# An antibody Fv against an Alistipes Arm DNA-binding domain

The binder covers a highly charged surface of loops and short helical stretches on an Arm DNA-binding domain-containing protein from Alistipes. All structures and outcomes here come from computer prediction, and real binding may differ.

Target, possibly one domain of the protein: MKRTTFSVVFFCKKTKLTKKGTAPIYARITTSGRSTEIYTQCRIEPEHWNQRLERCMLRDPVSTQINGILATYRTNILAAYG

Starting Fv: VH: EVKLHQSGAELVNPGASVKISCKAPGYSITSSAIEWVKQRPGHGLEWIGEIYARYDYINYNEKFKDKATFTADTSSNTAYMQLSSLTSDDSAVYYCAKSLLRYWGQGTTVTVSS VL: DIELTQSPSSMYASLGERVTITCKASQDIIFDLNWFQQKPGKSPKTLIYHTDNLKDGVPSRFSGSGSGQDYSLIISSLEFEDMGIYYCLQESKVPKTFGGGTKLELK

In silico complex, binder last:
């Protein structure tokens, strides 16, 4: 694998907000100006999402599990790239 | 624009209970954590706890676990906090808040008579 | 419980002055710090959430910074409408806790 730039950004895709008030969380992987988005199979209310910290800010068990899943995605993506 | 509406001021006797309501017109109370805060002169602001009805999750500040009870009624789209066994220390303004304390209700003044 | 110590507890400042209010936590709170303004007889109004995110509708003269245990609210050029009491809040651990407040008054 060859690259000069690489980033992984998790985000809440508000354009897919449902009537239940949740939107899906994606990982955007960017390499050398090309991007791919992976659905993490997690959903969150956008108002509870912190984009700078790339995590859910609630403390309930479901939100805590979501943050753990996202951390695992980040680890796996970084390992695959490196 | 999010506007939280709380029930009106309460004047109550020691030992009684009071139930404060909190509504967010246009927003589902099950889609957002609702948090409750107490304010008294000389004691600042105190976090009482939170309810996230979507997942049946309630978390009380230990200081208030025997004082406050949170409920939510999805049919009326209303969150409630009941305060029990009222004493003069419970005289305060109580706020509800939404979206991790970004939107606040107007406050409900509770006065416990002597 | 995480203790937040705000400094100063009160202050006077002139219009146009740069104002800095600090909040020190008893342990690392990992950017989980918010700032609120409260005017007499009103509910608190959120200014900054998660260290440095300006809430929509809050003037750009307000900013936040910090990390670890040390956080600051900055008003770049004080206006008369900025009078009130400022509070910090940590959300890192339960129970969430507020600072003791900083009363900001015009000279």
């Amino acid at each position: 694998m060859k690259r000069t730039t690489f980033s992984v950004v998790f985000f809440c895709k508000k354009t897919k907000l449902t009537k239940k008030g949740t939107a899906p969380i994606y990982a955007r992987i960017t390499t050398s100006g090309r991007s791919t988005e992976i659905y993490t199979q997690c959903r969150i209310e956008p108002e509870h999402w912190n984009q700078r910290l790339e995590r859910c800010m609630l403390r309930d068990p479901v939100s805590t599990q979501i943050n753990g899943i996202l951390a695992t995605y980040r680890t796996n993506i970084l390992a695959a790239y490196g | 624009e999010v506007k939280l509406h709380q029930s009106g001021a309460e004047l109550v006797n020691p030992g009684a209970s009071v139930k404060i309501s909190c509504k967010a017109p246009g927003y589902s109370i099950t889609s957002s954590a609702i948090e409750w805060v107490k304010q008294r002169p000389g004691h600042g602001l105190e976090w009482i706890g939170e309810i996230y009805a979507r997942y049946d999750y309630i978390n009380y500040n230990e200081k208030f676990k025997d004082k406050a009870t949170f409920t939510a009624d999805t049919s009326s789209n209303t969150a409630y906090m009941q305060l029990s066994s009222l004493t003069s220390d419970d005289s305060a303004v109580y706020y509800c808040a939404k979206s991790l304390l970004r939107y606040w209700g107007q406050g409900t003044t509770v006065t416990v008579s002597s | 419980d995480i203790e937040l110590t705000q400094s100063p507890s009160s202050m006077y400042a002139s219009l146009g002055e740069r104002v800095t209010i600090t909040c020190k936590a008893s342990q690392d709170i990992i950017f989980d710090l918010n700032w609120f303004q409260q005017k007499p007889g009103k509910s608190p109004k959120t200014l900054i959430y998660h260290t440095d995110n300006l809430k929509d509708g809050v003037p750009s003269r307000f900013s936040g910074s910090g990390s670890g245990q040390d956080y600051s609210l900055i008003i770049s050029s004080l206006e008369f409408e900025d009078m009130g009491i400022y509070y910090c809040l940590q959300e890192s651990k339960v129970p969430k806790t507020f600072g003791g407040g900083t009363k900001l008054e015009l000279k």

HC and LC mark the antibody's heavy and light chains; unmarked residues belong to the target. Numbering is sequential along each chain. Every candidate is built on, and compared with, the current lead, initially the starting Fv.

## HC Y52H/LC D32A

What would you expect HC Y52H/LC D32A to do to binding?

Result: Probably weaken it greatly. In the lead, HC Y52 in CDR-H2 hydrogen-bonds to target E45 and rests against H48, L58 and D60, while LC D32 in CDR-L1 forms a salt bridge with R55. Histidine has less reach and alanine no charge, but the candidate cannot be placed reliably, and either could be responsible.

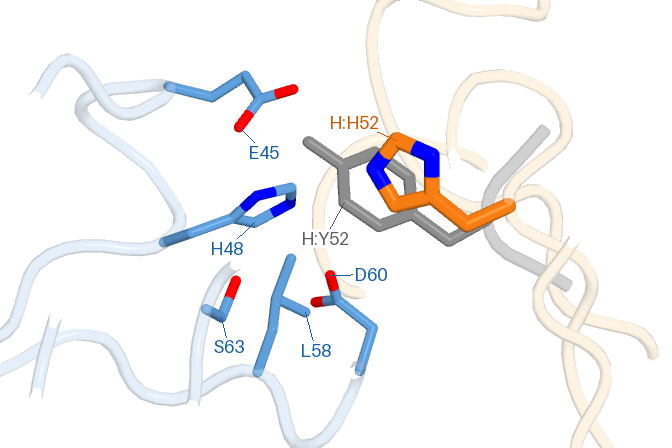
HC Y52H near target E45, H48, L58 and D60, with the old side chain gray, the new one orange and target residues blue. Throughout, dashed lines are the polar contacts of just the one model drawn; a bond that most other predictions lack is treated as absent in the text.

## LC F31R/E91I

Is LC F31R/E91I a help, a hindrance, or neither?

Result: A major hindrance, by prediction. LC F31 in CDR-L1 lies against target L53, and the backbone of LC E91 in CDR-L3 hydrogen-bonds to R59. The candidate's pose is uncertain. Adding a positive charge and removing a negative one plausibly suits this arginine-rich surface poorly.

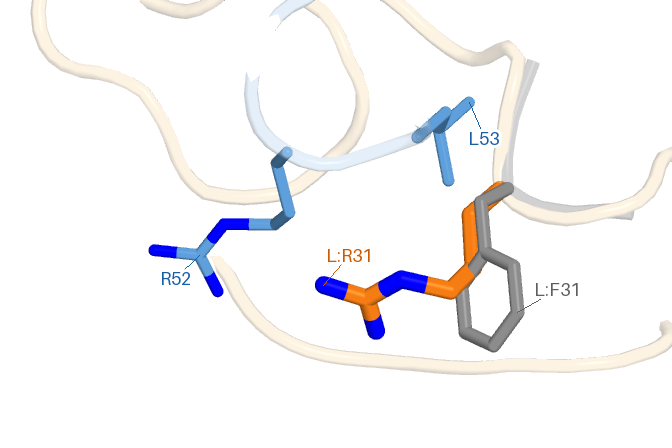
LC F31R, laid onto the earlier design's pose, beside target R52 and L53.

## HC Y52H/LC F31Q

Does HC Y52H/LC F31Q affect binding?

Result: It seems to: predicted binding weakens sharply. No dependable pose emerges. Polar glutamine may be a poor partner for target L53, but the histidine at HC 52 shares the suspicion.

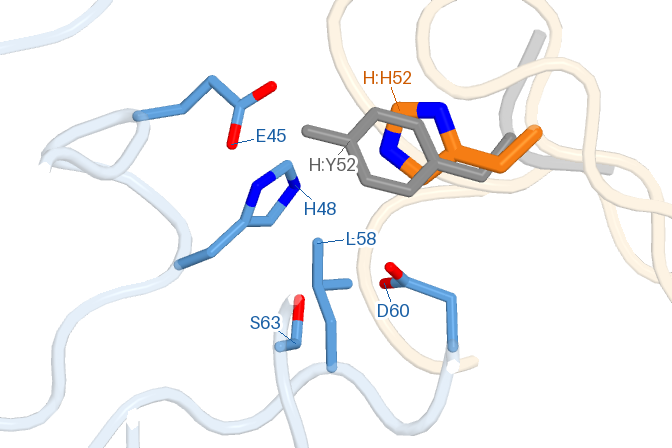
HC Y52H among target E45, H48, L58 and D60.

## HC S99R/R102N

Would swapping the current lead for HC S99R/R102N improve our hit?

Result: No, it is a predicted setback. Both CDR-H3 residues hydrogen-bond to target E47 in the lead, HC R102 through that residue's backbone. Arginine may crowd the serine's space and asparagine may fall short, though the new pose is too uncertain to tell.

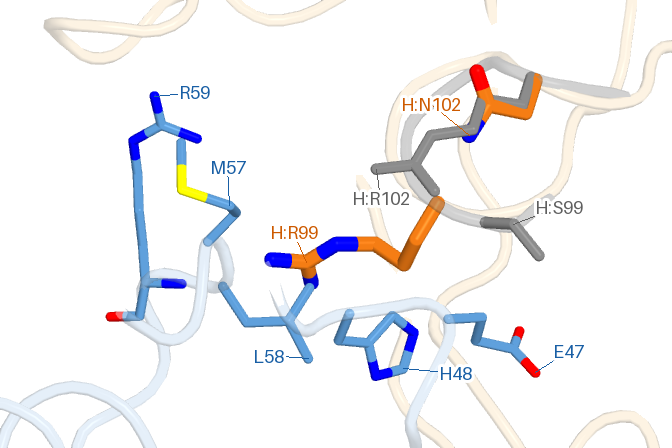
HC S99R/R102N, laid onto the earlier design's pose, near target E47 and H48.

## HC Y57V/LC D32W

What follows from HC Y57V/LC D32W for target engagement?

Result: Probably weaker engagement. HC Y57 in CDR-H2 covers target R59, D60 and P61, a span valine is unlikely to match. Tryptophan cannot reproduce the LC D32 salt bridge to R55. Both explanations are inferences, as the model finds no convincing placement.

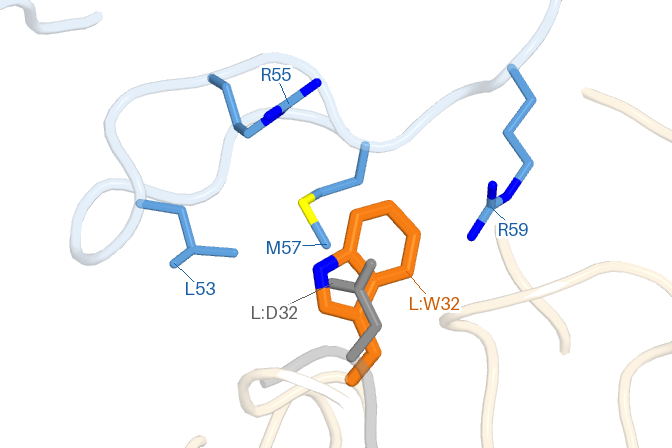
LC D32W near target L53, R55, M57 and R59.

## HC S32T/Y52N

Is HC S32T/Y52N predicted to strengthen or weaken binding?

Result: Neither; predicted binding stays about the same. In CDR-H1, HC S32 only grazes the target, whereas threonine hydrogen-bonds to H48. HC N52 gives up the tyrosine's bond to E45 and most of its packing, while HC Y55 gains contact with D60. Gains may offset losses, and the tyrosine is evidently replaceable in this setting.

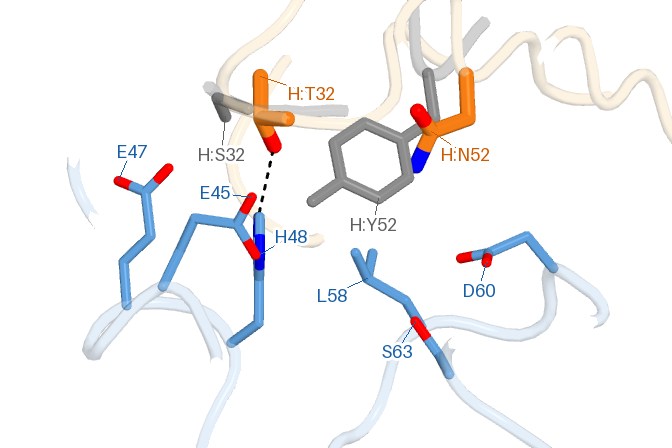
HC S32T/Y52N with target E45, H48, L58 and D60.

## HC L100Y

What should HC L100Y do to binding strength?

Result: Probably weaken it severely. HC L100 in CDR-H3 nestles against target H48, M57 and L58. This substitution alone leaves the model without a reliable pose, suggesting that the largely nonpolar patch cannot accommodate a longer, hydroxyl-tipped ring.

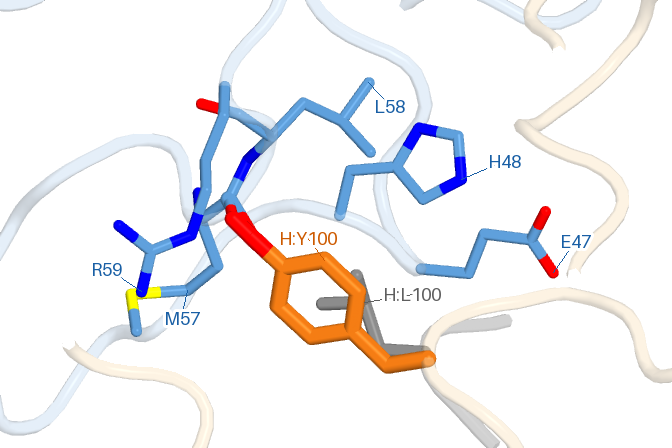
HC L100Y against target H48, M57 and L58.

## LC E91Y/V94E

What is your verdict on LC E91Y/V94E?

Result: A large predicted hindrance. Both CDR-L3 positions face target R59, LC E91 with a backbone hydrogen bond and LC V94 with only a glancing contact. Moving the acid along the loop and adding a ring may disturb that arrangement, but there is no trustworthy pose to check.

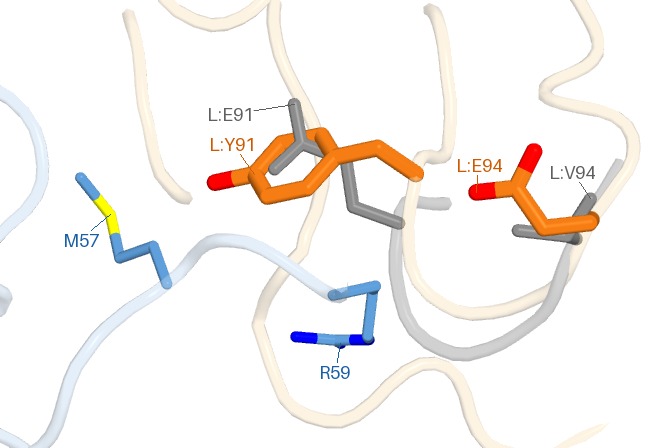
LC E91Y/V94E near target M57 and R59.

## HC S31R/S32T

Does HC S31R/S32T change how the antibody binds?

Result: It seems to: predicted binding improves, and this becomes the current lead. Both CDR-H1 serines make little contact. HC R31 now reaches the backbone of target K19 and K20, HC T32 hydrogen-bonds to H48, and HC Y55 meets D60. These gains apparently outweigh the lost hydrogen bonds from HC Y52 to E45 and HC R54 to K20, though neither substitution is tested alone.

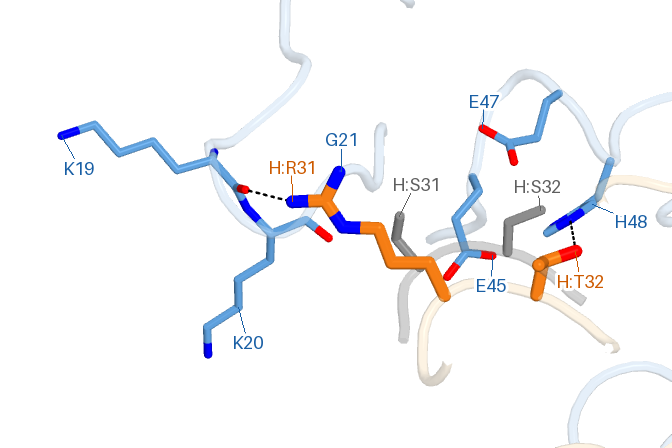
HC S31R/S32T with target K19, K20, E45 and H48.

## HC S99N/LC S92W

Would HC S99N/LC S92W improve on the current lead?

Result: No, the prediction is a lateral change, so the lead stays. Asparagine trades the serine's hydrogen bond to target E47 for one to H48. In CDR-L3, LC 92 bonds to R59 through its backbone, which tryptophan does just as serine does.

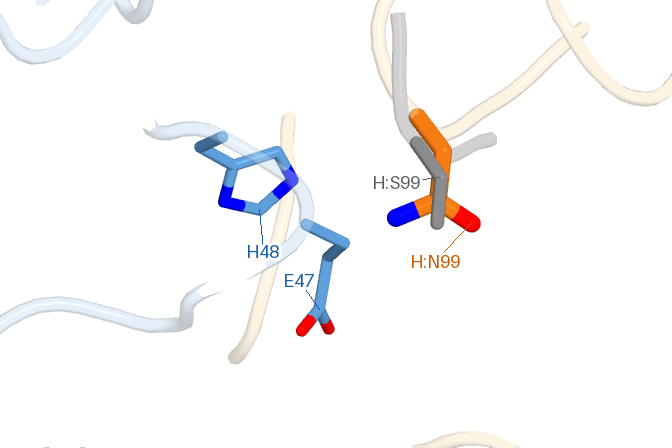
HC S99N beside target E47 and H48.

## LC I30L/V94A

How would LC I30L/V94A affect engagement?

Result: Engagement is probably weaker. LC 30 in CDR-L1 only brushes target L53 with either side chain. LC V94 packs against R59 in the current lead, and alanine largely loses that contact. This is the likelier cost, and the return of the HC Y52 and HC R54 hydrogen bonds does not make up for it.

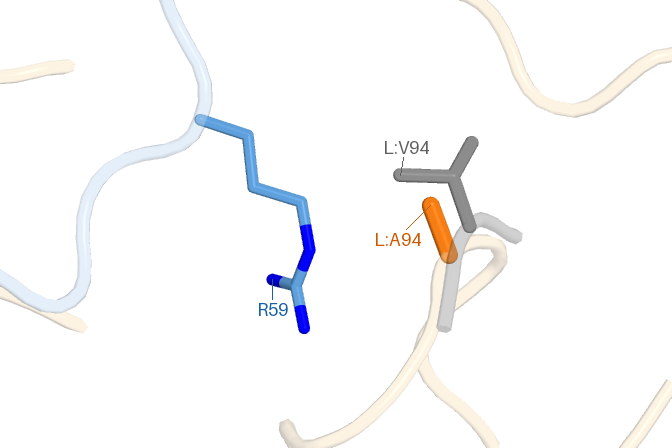
LC V94A beside target R59.

## LC V94L

Should LC V94L strengthen or weaken binding?

Result: It is predicted to strengthen it, giving a new lead. Both side chains lie against target R59, so the contacts alone do not explain the gain. Leucine's extra reach may cover the arginine's hydrocarbon stem better.

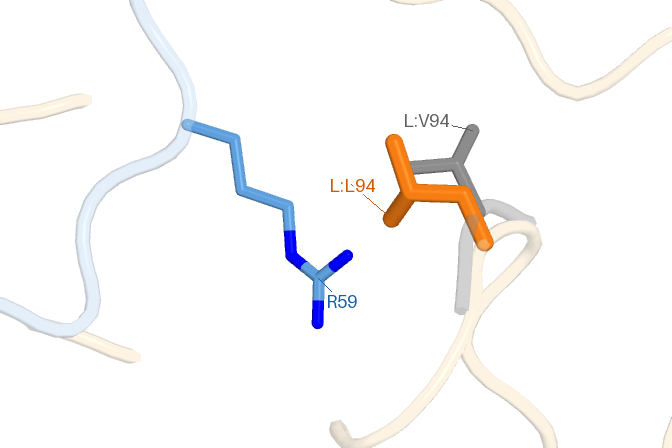
LC V94L beside target R59.

## LC K93R/L94P

What do you expect of LC K93R/L94P?

Result: Probably much weaker binding. LC 93 remains marginal to target R59, and proline still packs against it. HC Y52 loses its packing and backbone bond to R59, although hydrogen bonds to E45, K20 and N50 reappear. Proline may distort CDR-L3, but the pair cannot be separated.

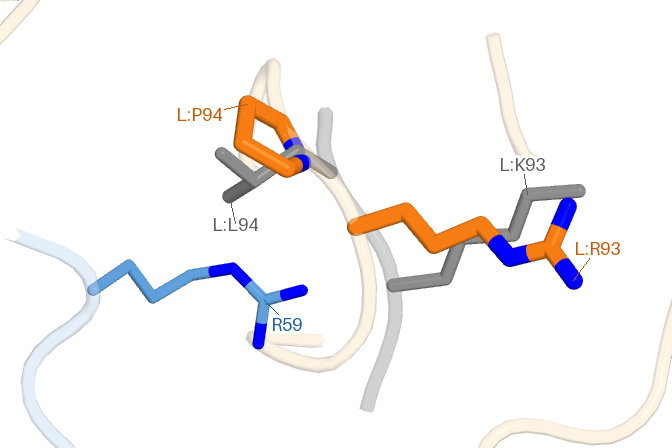
LC K93R/L94P around target R59.

## LC F31L/H50I

Does LC F31L/H50I help or hinder?

Result: It hinders, according to the model. LC 31 still lies against target R52, and LC 50 in CDR-L2 against N50, so the contacts leave the loss unexplained. Flat rings may fit these partners better than branched aliphatic chains.

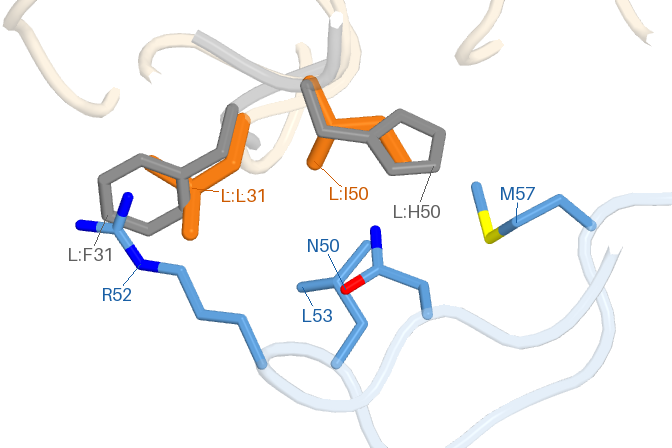
LC F31L/H50I with target N50, R52 and L53.

## HC S99N/LC T51D

Does HC S99N/LC T51D affect binding?

Result: It seems to: predicted binding improves, and the candidate takes the lead. In CDR-L2, LC T51 scarcely reaches target R52, but aspartate forms a salt bridge with it. HC N99 again switches from E47 to H48. HC Y27 shifts from E47 to E45, HC R31 gains a salt bridge to E45, and HC R102 packs against E47. Since HC S99N appears earlier in a neutral pair, the aspartate is the likelier contributor, though it is not isolated.

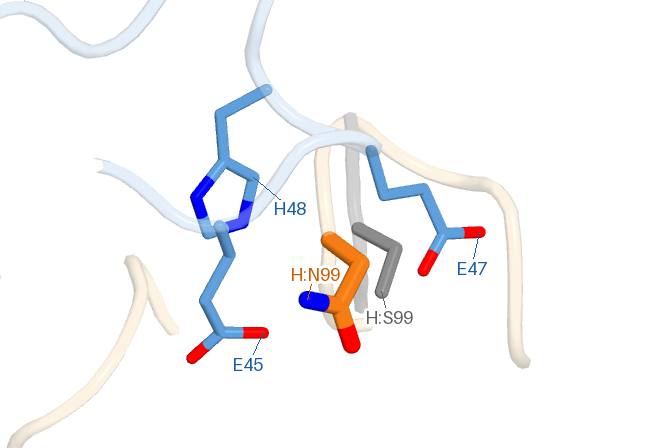
HC S99N with target E45, E47 and H48.

## HC Y57W

Would replacing the current lead with HC Y57W be an improvement?

Result: No, a predicted setback. Tyrosine lies on target D60 and P61; tryptophan shifts to R59 and D60, leaving P61 to HC Y55. LC S92 loses its backbone bond to R59 and HC R102 its packing on E47. The larger ring may nudge the interface out of register, even though LC K96 no longer sits close to the like-charged R59.

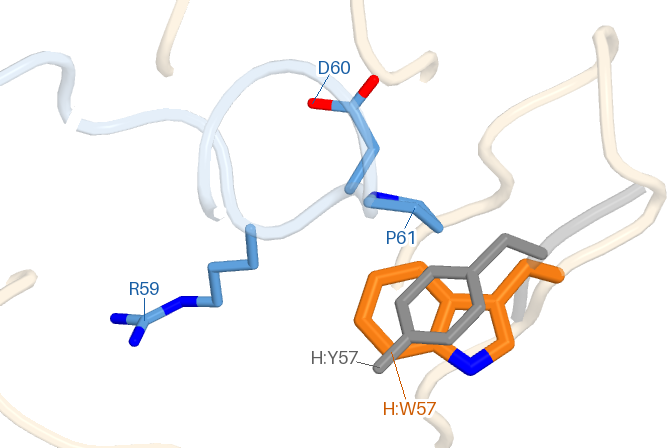
HC Y57W with target R59, D60 and P61.

## What this target wants

The best design carries HC S31R/S32T/S99N and LC T51D/V94L. It has a confidently modelled interface and is predicted to bind far better than the starting Fv.

Final Fv: VH: EVKLHQSGAELVNPGASVKISCKAPGYSITRTAIEWVKQRPGHGLEWIGEIYARYDYINYNEKFKDKATFTADTSSNTAYMQLSSLTSDDSAVYYCAKNLLRYWGQGTTVTVSS VL: DIELTQSPSSMYASLGERVTITCKASQDIIFDLNWFQQKPGKSPKTLIYHDDNLKDGVPSRFSGSGSGQDYSLIISSLEFEDMGIYYCLQESKLPKTFGGGTKLELK

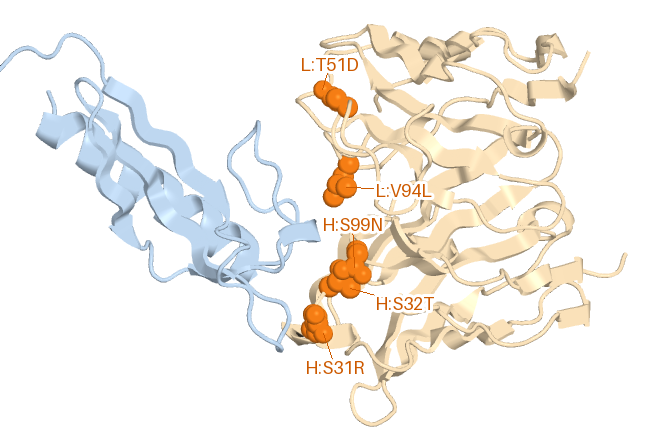
The final complex, with the target pale blue, the binder pale orange and side chains that differ from the start as orange spheres.

The predictions favor complementary charges: arginine at HC 31 for target E45, and aspartates at LC 51 and 52 for R52. Compact polar side chains at HC 32 and 99 hydrogen-bond to H48, while HC R102 and HC Y103 hold E47.

For packing, they favor leucine at HC 100 against H48, M57 and L58, and at LC 94 against R59, which also bonds to the CDR-L3 backbone. Tyrosines at HC 52, 55 and 57 cover the stretch from L58 to V62, and the rings of LC F31 and LC H50 face N50, R52 and L53.

They disfavor larger rings at HC 100 and HC 57. More tentatively, because the evidence comes from paired substitutions, they argue against histidine at HC 52, arginine at HC 99, alanine, proline or glutamate at LC 94, and giving up the ring at LC 31 or the acids at LC 32 and 91.